# Nanobody replacements against the amidase Tae4

The target is Tae4, a type VI secretion system amidase effector from Gammaproteobacteria.

Target sequence: MVASVLRNITLDDSQPSGMLPYDKNCVAMTFSRLLGVGVYATINFFLQKQWIKNAKDLENDNTIELVIGKLDLQERYKKQSWATVKTGMQGMPDGRYFATNWGIEDSKAKAGHAFAIIKKGGVGVAGNNAEDTDRPYHSQISDSHLISVYGPIG

Starting nanobody, numbered sequentially along the chain: QVQLQESGGGLVQPGGSLRLSCAASGSVSDMNLMGWYRQTPGNQRELVATINTYGLTIYADSLKGRFTISRENAENTVYLQMNSLKPEDTAIYYCKYKDFGAFYSDKAYWGQGTQVTVSS

Co-folded model of the target and the binder:
């Protein structure tokens, strides 16, 4: 169950205090998909746990790794080609995974995009753009992109 | 497309109890968030309580202890038990459904609303 970290927790779904509306950060939206609650509730949970000090901390890779660890998401792939990840994920447990796309060359220390992998028999990629109908995110991932995968949650 | 069917509202005296129900049908995902918001005239809808498929709950702080949300996943139905009702709880209560499936969407589904009136 997701819930050892989340057991017996009542979440706050209000807009975080002192923030402008926050609704398009791909990291926060990806965790929101894993937790199955809204982005504000997700951010407020991380704030209440003091895993972050403000929503912008989720732009920092070290902070993202901290949250991944706090949610007990198992590292499955670290910066492996998408071709390798797609094949290997066929053998992984069903569930929801946090993934990051590092592009082709990781001389930069920052991941370019977070997304969810939803495994339910087959491997599905949950897009983070608001309009997935014309260009679903999985069609934008090159086989040579370096992908990290953590999970499944719960 | 998701359809929501609400029931359970009505008139009750202060201190009384009501139980609201909301059933989702149609293209219901295996991960969703359901619950209630309420609205009084001249105000925005405010959170009452929500619960996701895992049973993770969100409550408005002022309502903790008096209201309890639960769900029956086999029937995609959520229930709100409202106890110790006060005149301030008088509002239209709207069921809300939000999908957390494979694709992100801003779309939320709302019920038609059910009136709860707490009056002596």
């Amino acid at each position: 169950m997701v819930a050892s970290v989340l057991r017996n927790i009542t979440l706050d779904d209000s807009q975080p205090s002192g923030m402008l509306p926050y609704d398009k950060n791909c990291v926060a939206m990806t965790f929101s998909r894993l937790l199955g609650v809204g982005v504000y509730a997700t951010i407020n949970f991380f704030l209440q746990k003091q895993w972050i000090k403000n929503a912008k901390d989720l732009e920092n890779d070290n902070t993202i790794e901290l949250v991944i660890g706090k949610l007990d998401l198992q590292e499955r792939y670290k910066k492996q080609s998408w071709a390798t990840v797609k094949t290997g994920m066929q053998g992984m447990p069903d569930g929801r995974y946090f993934a990051t796309n590092w592009g082709i060359e990781d001389s930069k220390a920052k991941a370019g995009h977070a997304f969810a992998i939803i495994k339910k028999g087959g491997v599905g990629v949950a897009g983070n753009n608001a309009e997935d109908t014309d260009r679903p995110y999985h069609s934008q991932i090159s086989d040579s992109h370096l992908i990290s995968v953590y999970g499944p949650i719960g | 497309q998701v359809q929501l069917q609400e029931s359970g509202g009505g008139l009750v005296q202060p201190g009384g109890s009501l139980r609201l129900s909301c059933a989702a049908s149609g293209s219901v995902s295996d991960m969703n968030l359901m619950g209630w918001y309420r609205q009084t005239p001249g105000n925005q809808r405010e959170l009452v309580a929500t619960i996701n498929t895992y049973g993770l709950t969100i409550y408005a702080d002022s309502l903790k202890g008096r209201f309890t949300i639960s769900r029956e996943n086999a029937e995609n139905t959520v229930y709100l038990q409202m106890n110790s009702l006060k005149p301030e709880d008088t509002a239209i209560y709207y069921c809300k459904y939000k999908d957390f499936g494979a694709f992100y969407s801003d779309k939320a589904y709302w019920g038609q609303g059910t009136q709860v009136t707490v009056s002596s």

Every structure and binding outcome here is a computational prediction, not a measurement.

## 1. What does G101Y/S105W do to the starting design?

In the binder's CDR3, Gly101 makes a backbone hydrogen bond to target Arg33, and Ser105 grazes the same arginine. The predicted effect is strongly negative, so the starting design remains the incumbent, the best design so far. No reliable binding pose emerges. Two large aromatic rings may crowd the loop, or losing glycine may restrict its shape, but the two replacements cannot be judged separately.

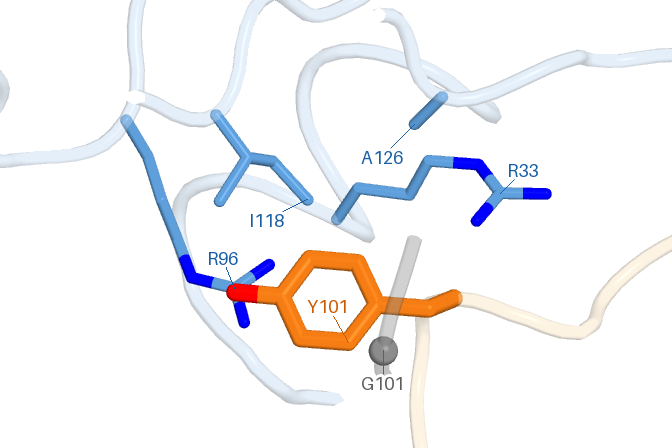
G101Y is shown near target Arg33, Arg96, Ile118 and Ala126, with the old side chain gray, the new one orange and target residues blue. The close-ups each come from a single predicted structure, whose polar contacts are dashed; some don't hold up in repeat predictions, and the text doesn't count them.

## 2. How does N52H/Y104R fare?

Binder Asn52, in CDR2, hydrogen-bonds to the backbone of target Leu35 and Gly36, while Tyr104, in CDR3, rests against target Met29 and Arg33. This variant is far inferior by the score and cannot be placed with confidence. Histidine may miss the geometry of those backbone bonds, and the new arginine could repel target Arg33. Either might be responsible.

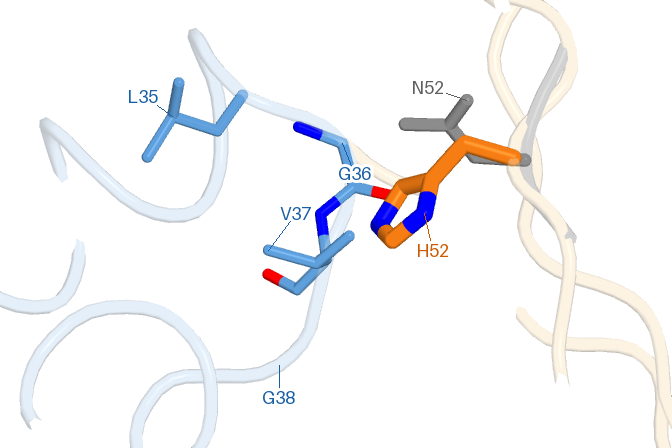
N52H appears beside target Leu35, Gly36, Val37 and Gly38.

## 3. What follows from T57I/F100D?

The binder's Thr57, in CDR2, pairs backbone to backbone with Leu11 in a target strand. Its Phe100, in CDR3, covers target Gly36 and Val37 and makes a backbone hydrogen bond to Arg96. The predicted effect is sharply negative, with no dependable pose. Putting a charge where a ring lies on nonpolar surface is a plausible cost, although T57I may contribute too.

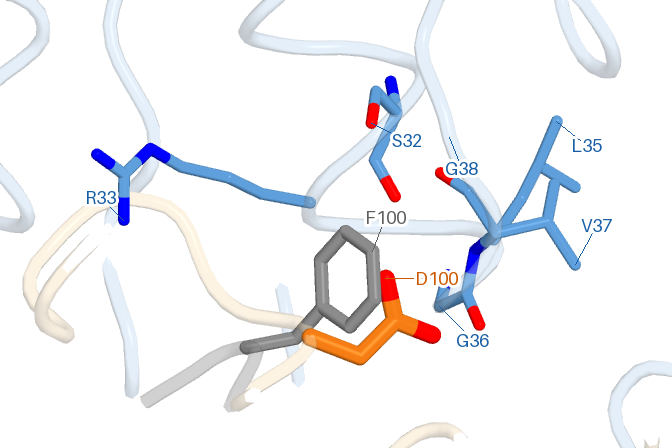
F100D is drawn with target Arg33, Gly36, Val37 and Gly38.

## 4. What happens with M31I?

Met31, in the binder's CDR1, lies against target Gly36 and Arg96. The variant is superior by the score and becomes the incumbent.

Ile31 retains only the Arg96 contact. Elsewhere, binder Tyr54 gains packing on target Leu6 and Leu35, and binder Phe103 reaches target Pro136, while binder Asn52 loses its hold on target Gly36. The shorter, branched side chain may let the neighboring loops settle more favorably against the target.

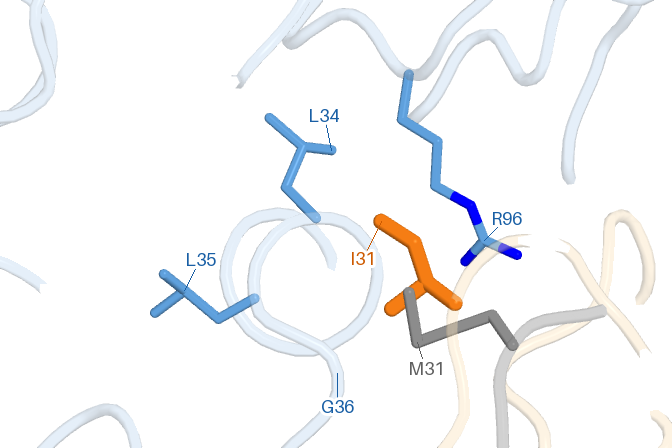
M31I is shown with target Leu34, Leu35, Gly36 and Arg96.

## 5. How does Y54F/S105G compare with the incumbent?

Binder Tyr54, in CDR2, now sits against target Leu6, Leu35 and Ile153, and binder Ser105 only brushes target Thr133. The predicted effect is positive, and both replacements are carried forward.

Phe54 keeps all three partners and adds target Val2, while Gly105 has no lasting contact. Binder Ile31 gains a backbone hydrogen bond to target Arg96, and binder Ala102 lets go of target Ala126 and Gly127. A ring without a hydroxyl probably suits this hydrophobic patch, but the benefit could also come from glycine's flexibility.

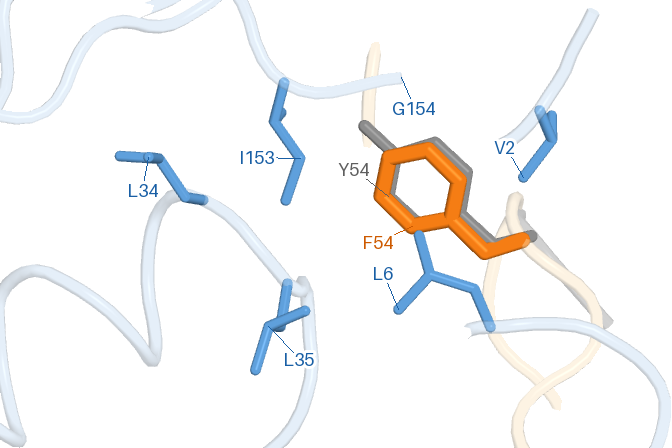
Y54F is seen among target Val2, Leu6, Leu35 and Ile153.

## 6. What does I58R bring?

The binder's Ile58, in CDR2, packs against target Leu11 and Asp13. By the score, the arginine variant is greatly inferior, and it finds no convincing pose. Although arginine could in principle pair with target Asp13, this position seems to depend more on a compact hydrophobic group against Leu11.

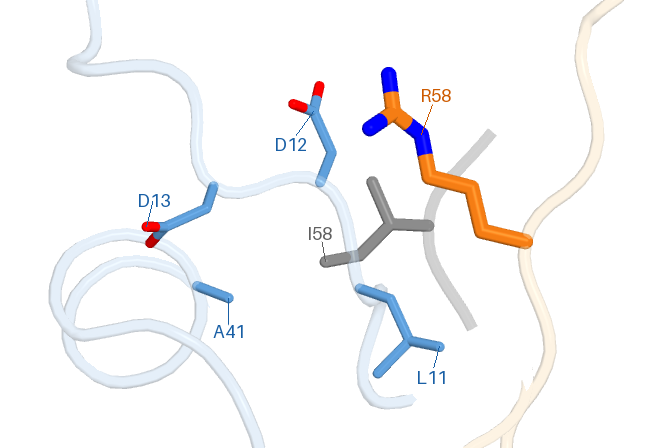
I58R is pictured near target Leu11, Asp12, Asp13 and Ala41.

## 7. What is the result of N32L?

Asn32, in the binder's CDR1, makes only glancing contact with target Gly36. The predicted effect turns out to be heavily negative.

Leu32 does pack on target Gly36 and Arg96. However, binder Ile31 loses both its packing and its hydrogen bond with that arginine, and binder Phe54 leaves target Val2. The leucine appears to gain its contacts by displacing a more useful neighbor.

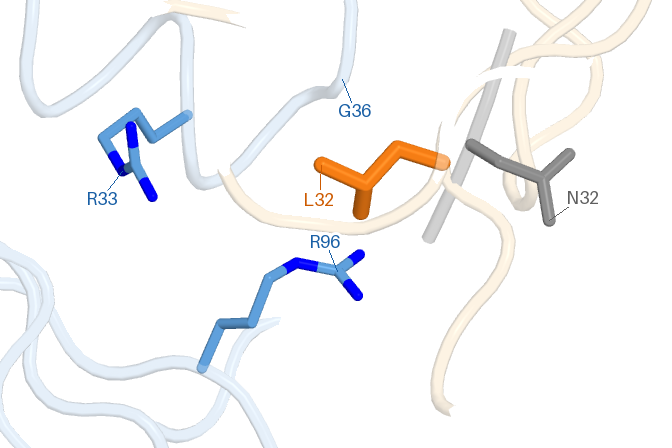
N32L is displayed with target Arg33, Gly36 and Arg96.

## 8. Does F103Y make a difference?

In the incumbent, CDR3 residue Phe103 has no consistent partner on the target. The tyrosine variant proves far inferior by the score. Tyr103 packs on target Pro136, and the binder shifts position. The added hydroxyl may favor a less suitable placement, though the contacts do not explain so large a loss.

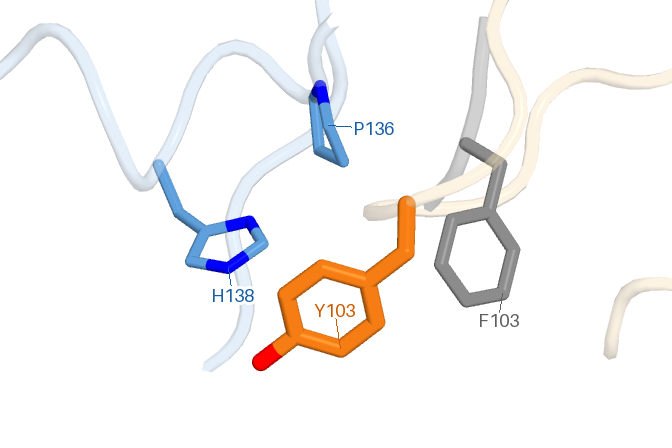
F103Y is shown beside target Pro136 and His138.

## 9. How does D30E/I58V turn out?

Binder Asp30, in CDR1, forms a salt bridge with target Arg96, while binder Ile58 leans on target Leu11 and Asp13. The predicted effect is severely negative, leaving the pose uncertain. Both replacements are conservative: glutamate keeps the charge but adds a carbon, and valine keeps the branch but removes one. Side-chain length may therefore matter at one or both positions.

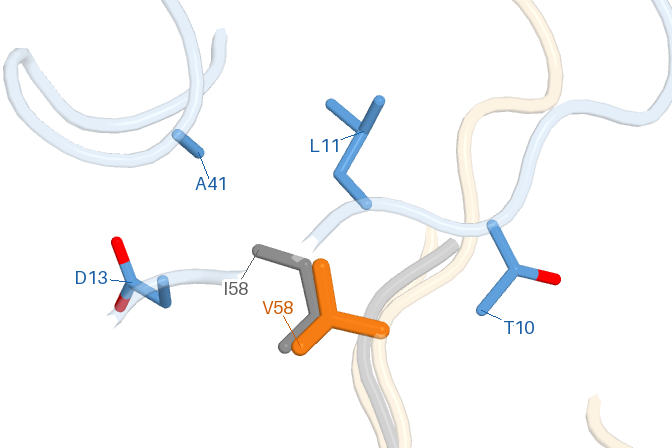
I58V is drawn near target Thr10, Leu11, Asp13 and Ala41.

## 10. What about I58G?

This replacement removes the binder side chain that contacts target Leu11 and Asp13. The resulting design is much inferior by the score.

Gly58 hardly reaches target Leu11, and neighboring binder Thr57 loses its backbone pairing with target Ile9 and its hydrogen bond to Thr10. Ile58 probably both supplies packing and steadies CDR2 along the target strand. All the variants with arginine, valine or glycine here do poorly, consistent with a close fit for isoleucine.

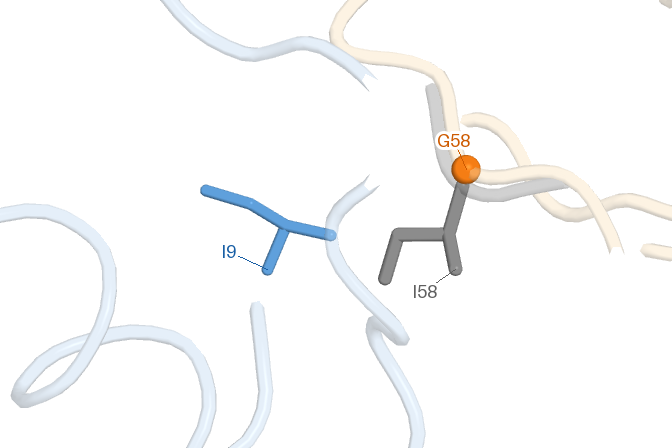
I58G is shown with target Ile9.

## 11. What does D30K do?

Binder Asp30, the salt-bridge partner of target Arg96, becomes a lysine. The predicted effect is strongly negative, and no trustworthy pose results. Reversing the charge removes an attraction and probably introduces repulsion from target Arg96 and Lys120, the residue that Asp30 pairs with in the starting design.

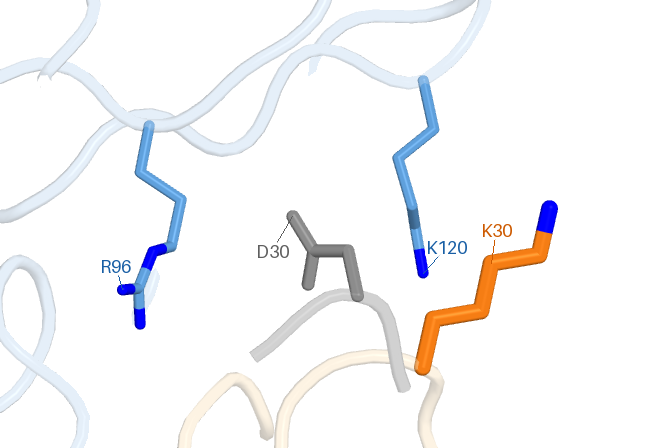
D30K appears with target Arg96 and Lys120.

## 12. What comes of I31D/L33G?

Both positions lie in the binder's CDR1. Ile31 packs on target Arg96 and hydrogen-bonds to it through the backbone, whereas Leu33 just skims target Gly36 and Val37. The score marks the pair as far inferior, and the binder has no well-defined placement. Aspartate may be a poor substitute for nonpolar packing even beside an arginine, and glycine may loosen the loop. This trial cannot distinguish the two.

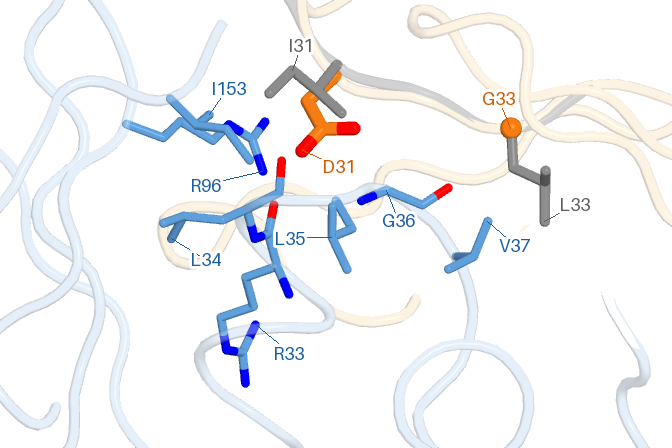
I31D/L33G is pictured with target Leu35, Gly36, Val37 and Arg96.

## 13. How does D30N fare?

Asparagine has nearly the shape of binder Asp30, which pairs with target Arg96, but carries no charge. The predicted effect is negative by a wide margin, without a credible pose. Together with D30K, this suggests that the negative charge itself matters. The glutamate variant keeps that charge and still does poorly, but it also carries I58V, so the importance of length remains open.

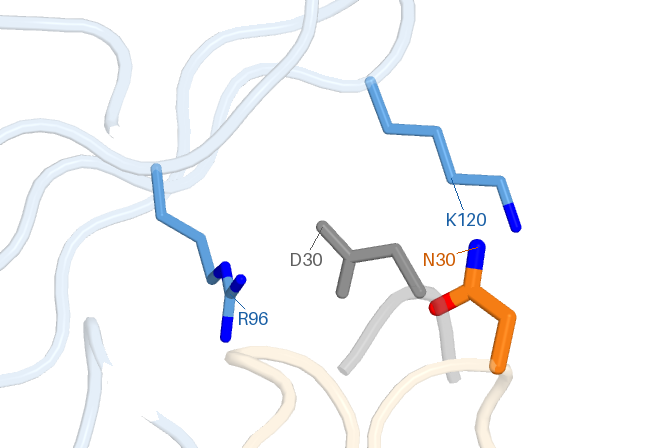
D30N is seen near target Arg96 and Lys120.

## 14. What happens with L33E?

The binder's Leu33 touches target Gly36 and Val37 only lightly. With glutamate there, the design is superior by the score and takes over as the incumbent.

Glu33 touches the same residues just as lightly. In CDR3, Asp99 gains a backbone hydrogen bond to target Arg96 and Phe100 gains one to target Arg33, while CDR2's Phe54 loses target Val2. Glutamate's own contacts do not explain the gain, which may arise indirectly from how CDR3 sits.

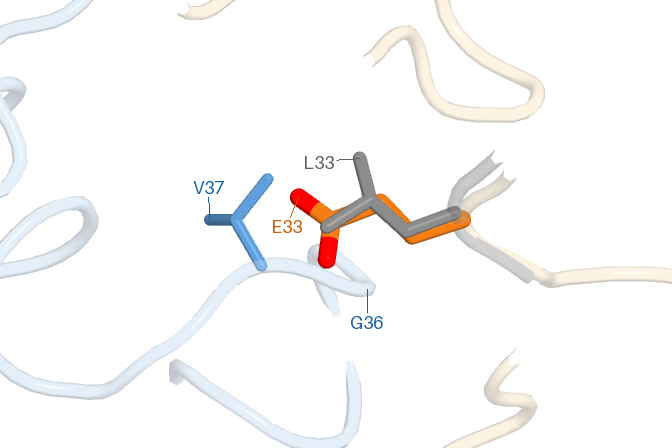
L33E is displayed beside target Gly36 and Val37.

## 15. What does F100I change?

Binder Phe100 now spans target Gly36, Val37 and Gly38, with its backbone bonded to target Arg33. The replacement has a large negative predicted effect.

Ile100 contacts only Gly36 and Val37 of the target, and the binder adopts a different pose. Glycines leave the backbone exposed, and a flat ring probably covers it better than a branched chain can. That reading also fits the earlier variant containing F100D.

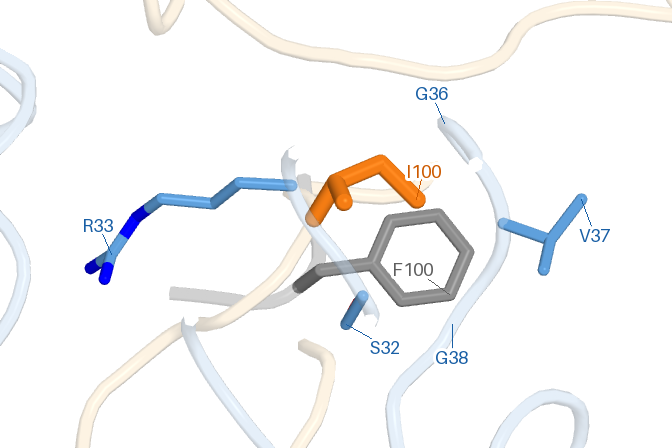
F100I is drawn with target Arg33, Gly36, Val37 and Gly38.

## 16. Where does T57W lead?

Binder Thr57 pairs with the backbone of target Ile9 and Leu11 and also hydrogen-bonds to Thr10. The tryptophan variant is inferior by the score, though less so than the earlier losing variants.

Trp57 preserves the backbone pairing and packs on target Asn8, but the Thr10 bond disappears. Binder Phe54 and Phe103 also pick up target Gly154 and Pro136, respectively. The extra packing apparently fails to make up for threonine's hydroxyl, which the earlier T57I also removes.

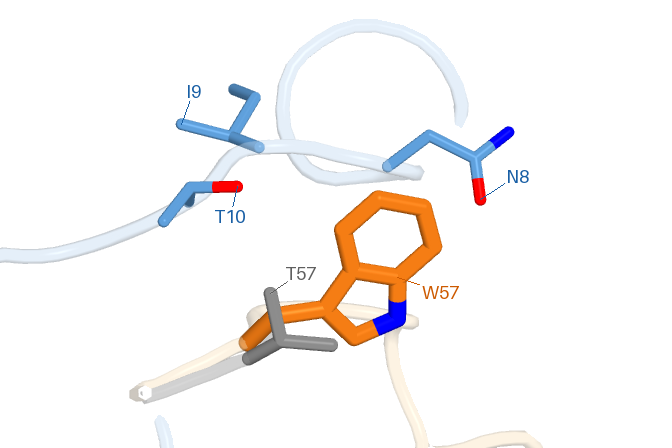
T57W is shown along target Asn8, Ile9 and Thr10.

## 17. How does L56Y/K98R compare?

In the binder, CDR2's Leu56 nestles among target Leu6, Ile9, Leu11 and Val37, while CDR3's Lys98 has no regular target contact. The predicted effect is very negative.

Neither new residue holds a steady contact, and the pose moves. Binder Asn52 loses target Val37, and binder Phe54 loses target Leu6 and Ile153. Tyrosine may be too bulky and polar for the site that leucine fills, although a contribution from K98R cannot be excluded.

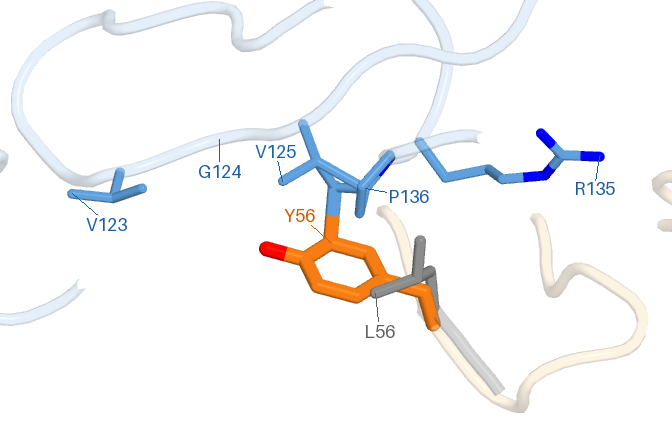
L56Y is pictured with target Val123, Gly124, Val125, Arg135 and Pro136.

## 18. What is the effect of D106N?

Asp106, in the binder's CDR3, forms a salt bridge with target Arg33. The predicted effect of removing its charge is roughly neutral, and the incumbent stays.

Asn106 makes no persistent contact. Meanwhile, binder Gly101 gains a backbone hydrogen bond to target Arg33, binder Thr57 adds a bond to the backbone of target Ile9, and binder Phe103 packs on target Asp134. These gains may offset the loss, or the salt bridge may contribute little.

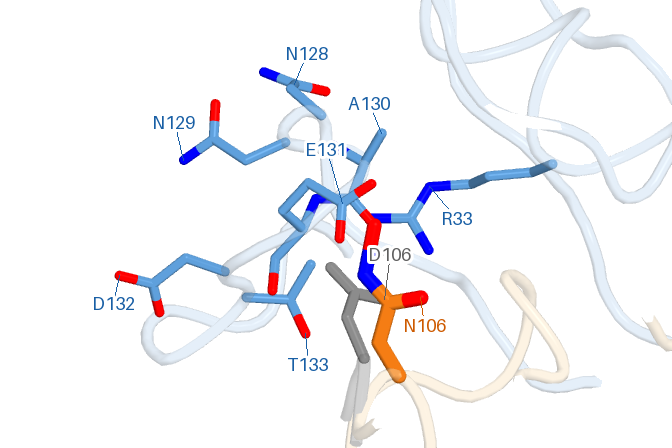
D106N appears with target Arg33, Asn128, Asp132 and Thr133.

## Which design is best overall?

The design from trial 14 carries M31I/L33E/Y54F/S105G. It is far superior to the starting nanobody by the score, and its interface is predicted with confidence.

Final sequence: QVQLQESGGGLVQPGGSLRLSCAASGSVSDINEMGWYRQTPGNQRELVATINTFGLTIYADSLKGRFTISRENAENTVYLQMNSLKPEDTAIYYCKYKDFGAFYGDKAYWGQGTQVTVSS

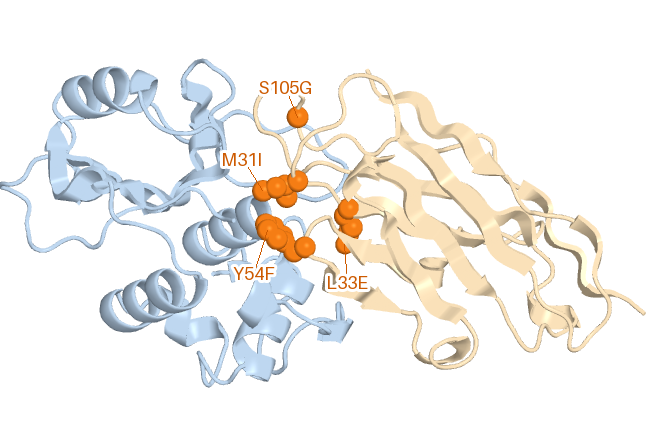
The final complex has the target in pale blue, the binder in pale orange and the side chains that differ from the start as orange spheres.

## What does Tae4 want from a binder?

The predictions favor closely fitted hydrophobic side chains in CDR2. Binder Phe54 meets target Leu6, Leu35 and Ile153, Leu56 sits among target Leu6, Ile9, Leu11 and Val37, and Ile58 rests on target Leu11. Small polar residues complete this region, with binder Thr57 bonding along the target strand from Ile9 to Leu11 and binder Asn52 bonding to the backbone of target Leu35 and Gly36.

Near target Arg96, they favor aspartate at binder position 30 and isoleucine at 31. Glutamate is preferred to leucine at binder position 33, apparently for indirect reasons. CDR3 does best with a flat ring at 100 over target Gly36 to Gly38, whereas the charge at binder position 106 appears dispensable.

The modelled results argue against removing the charge at binder position 30, putting arginine or glycine at 58, or introducing Leu32, Trp57, Ile100 or Tyr103. Bulkier residues at 52, 56 and 101 also look risky, though they are tested only alongside other replacements. An added contact is not favored when it appears to disturb the packing and hydrogen bonds already in place.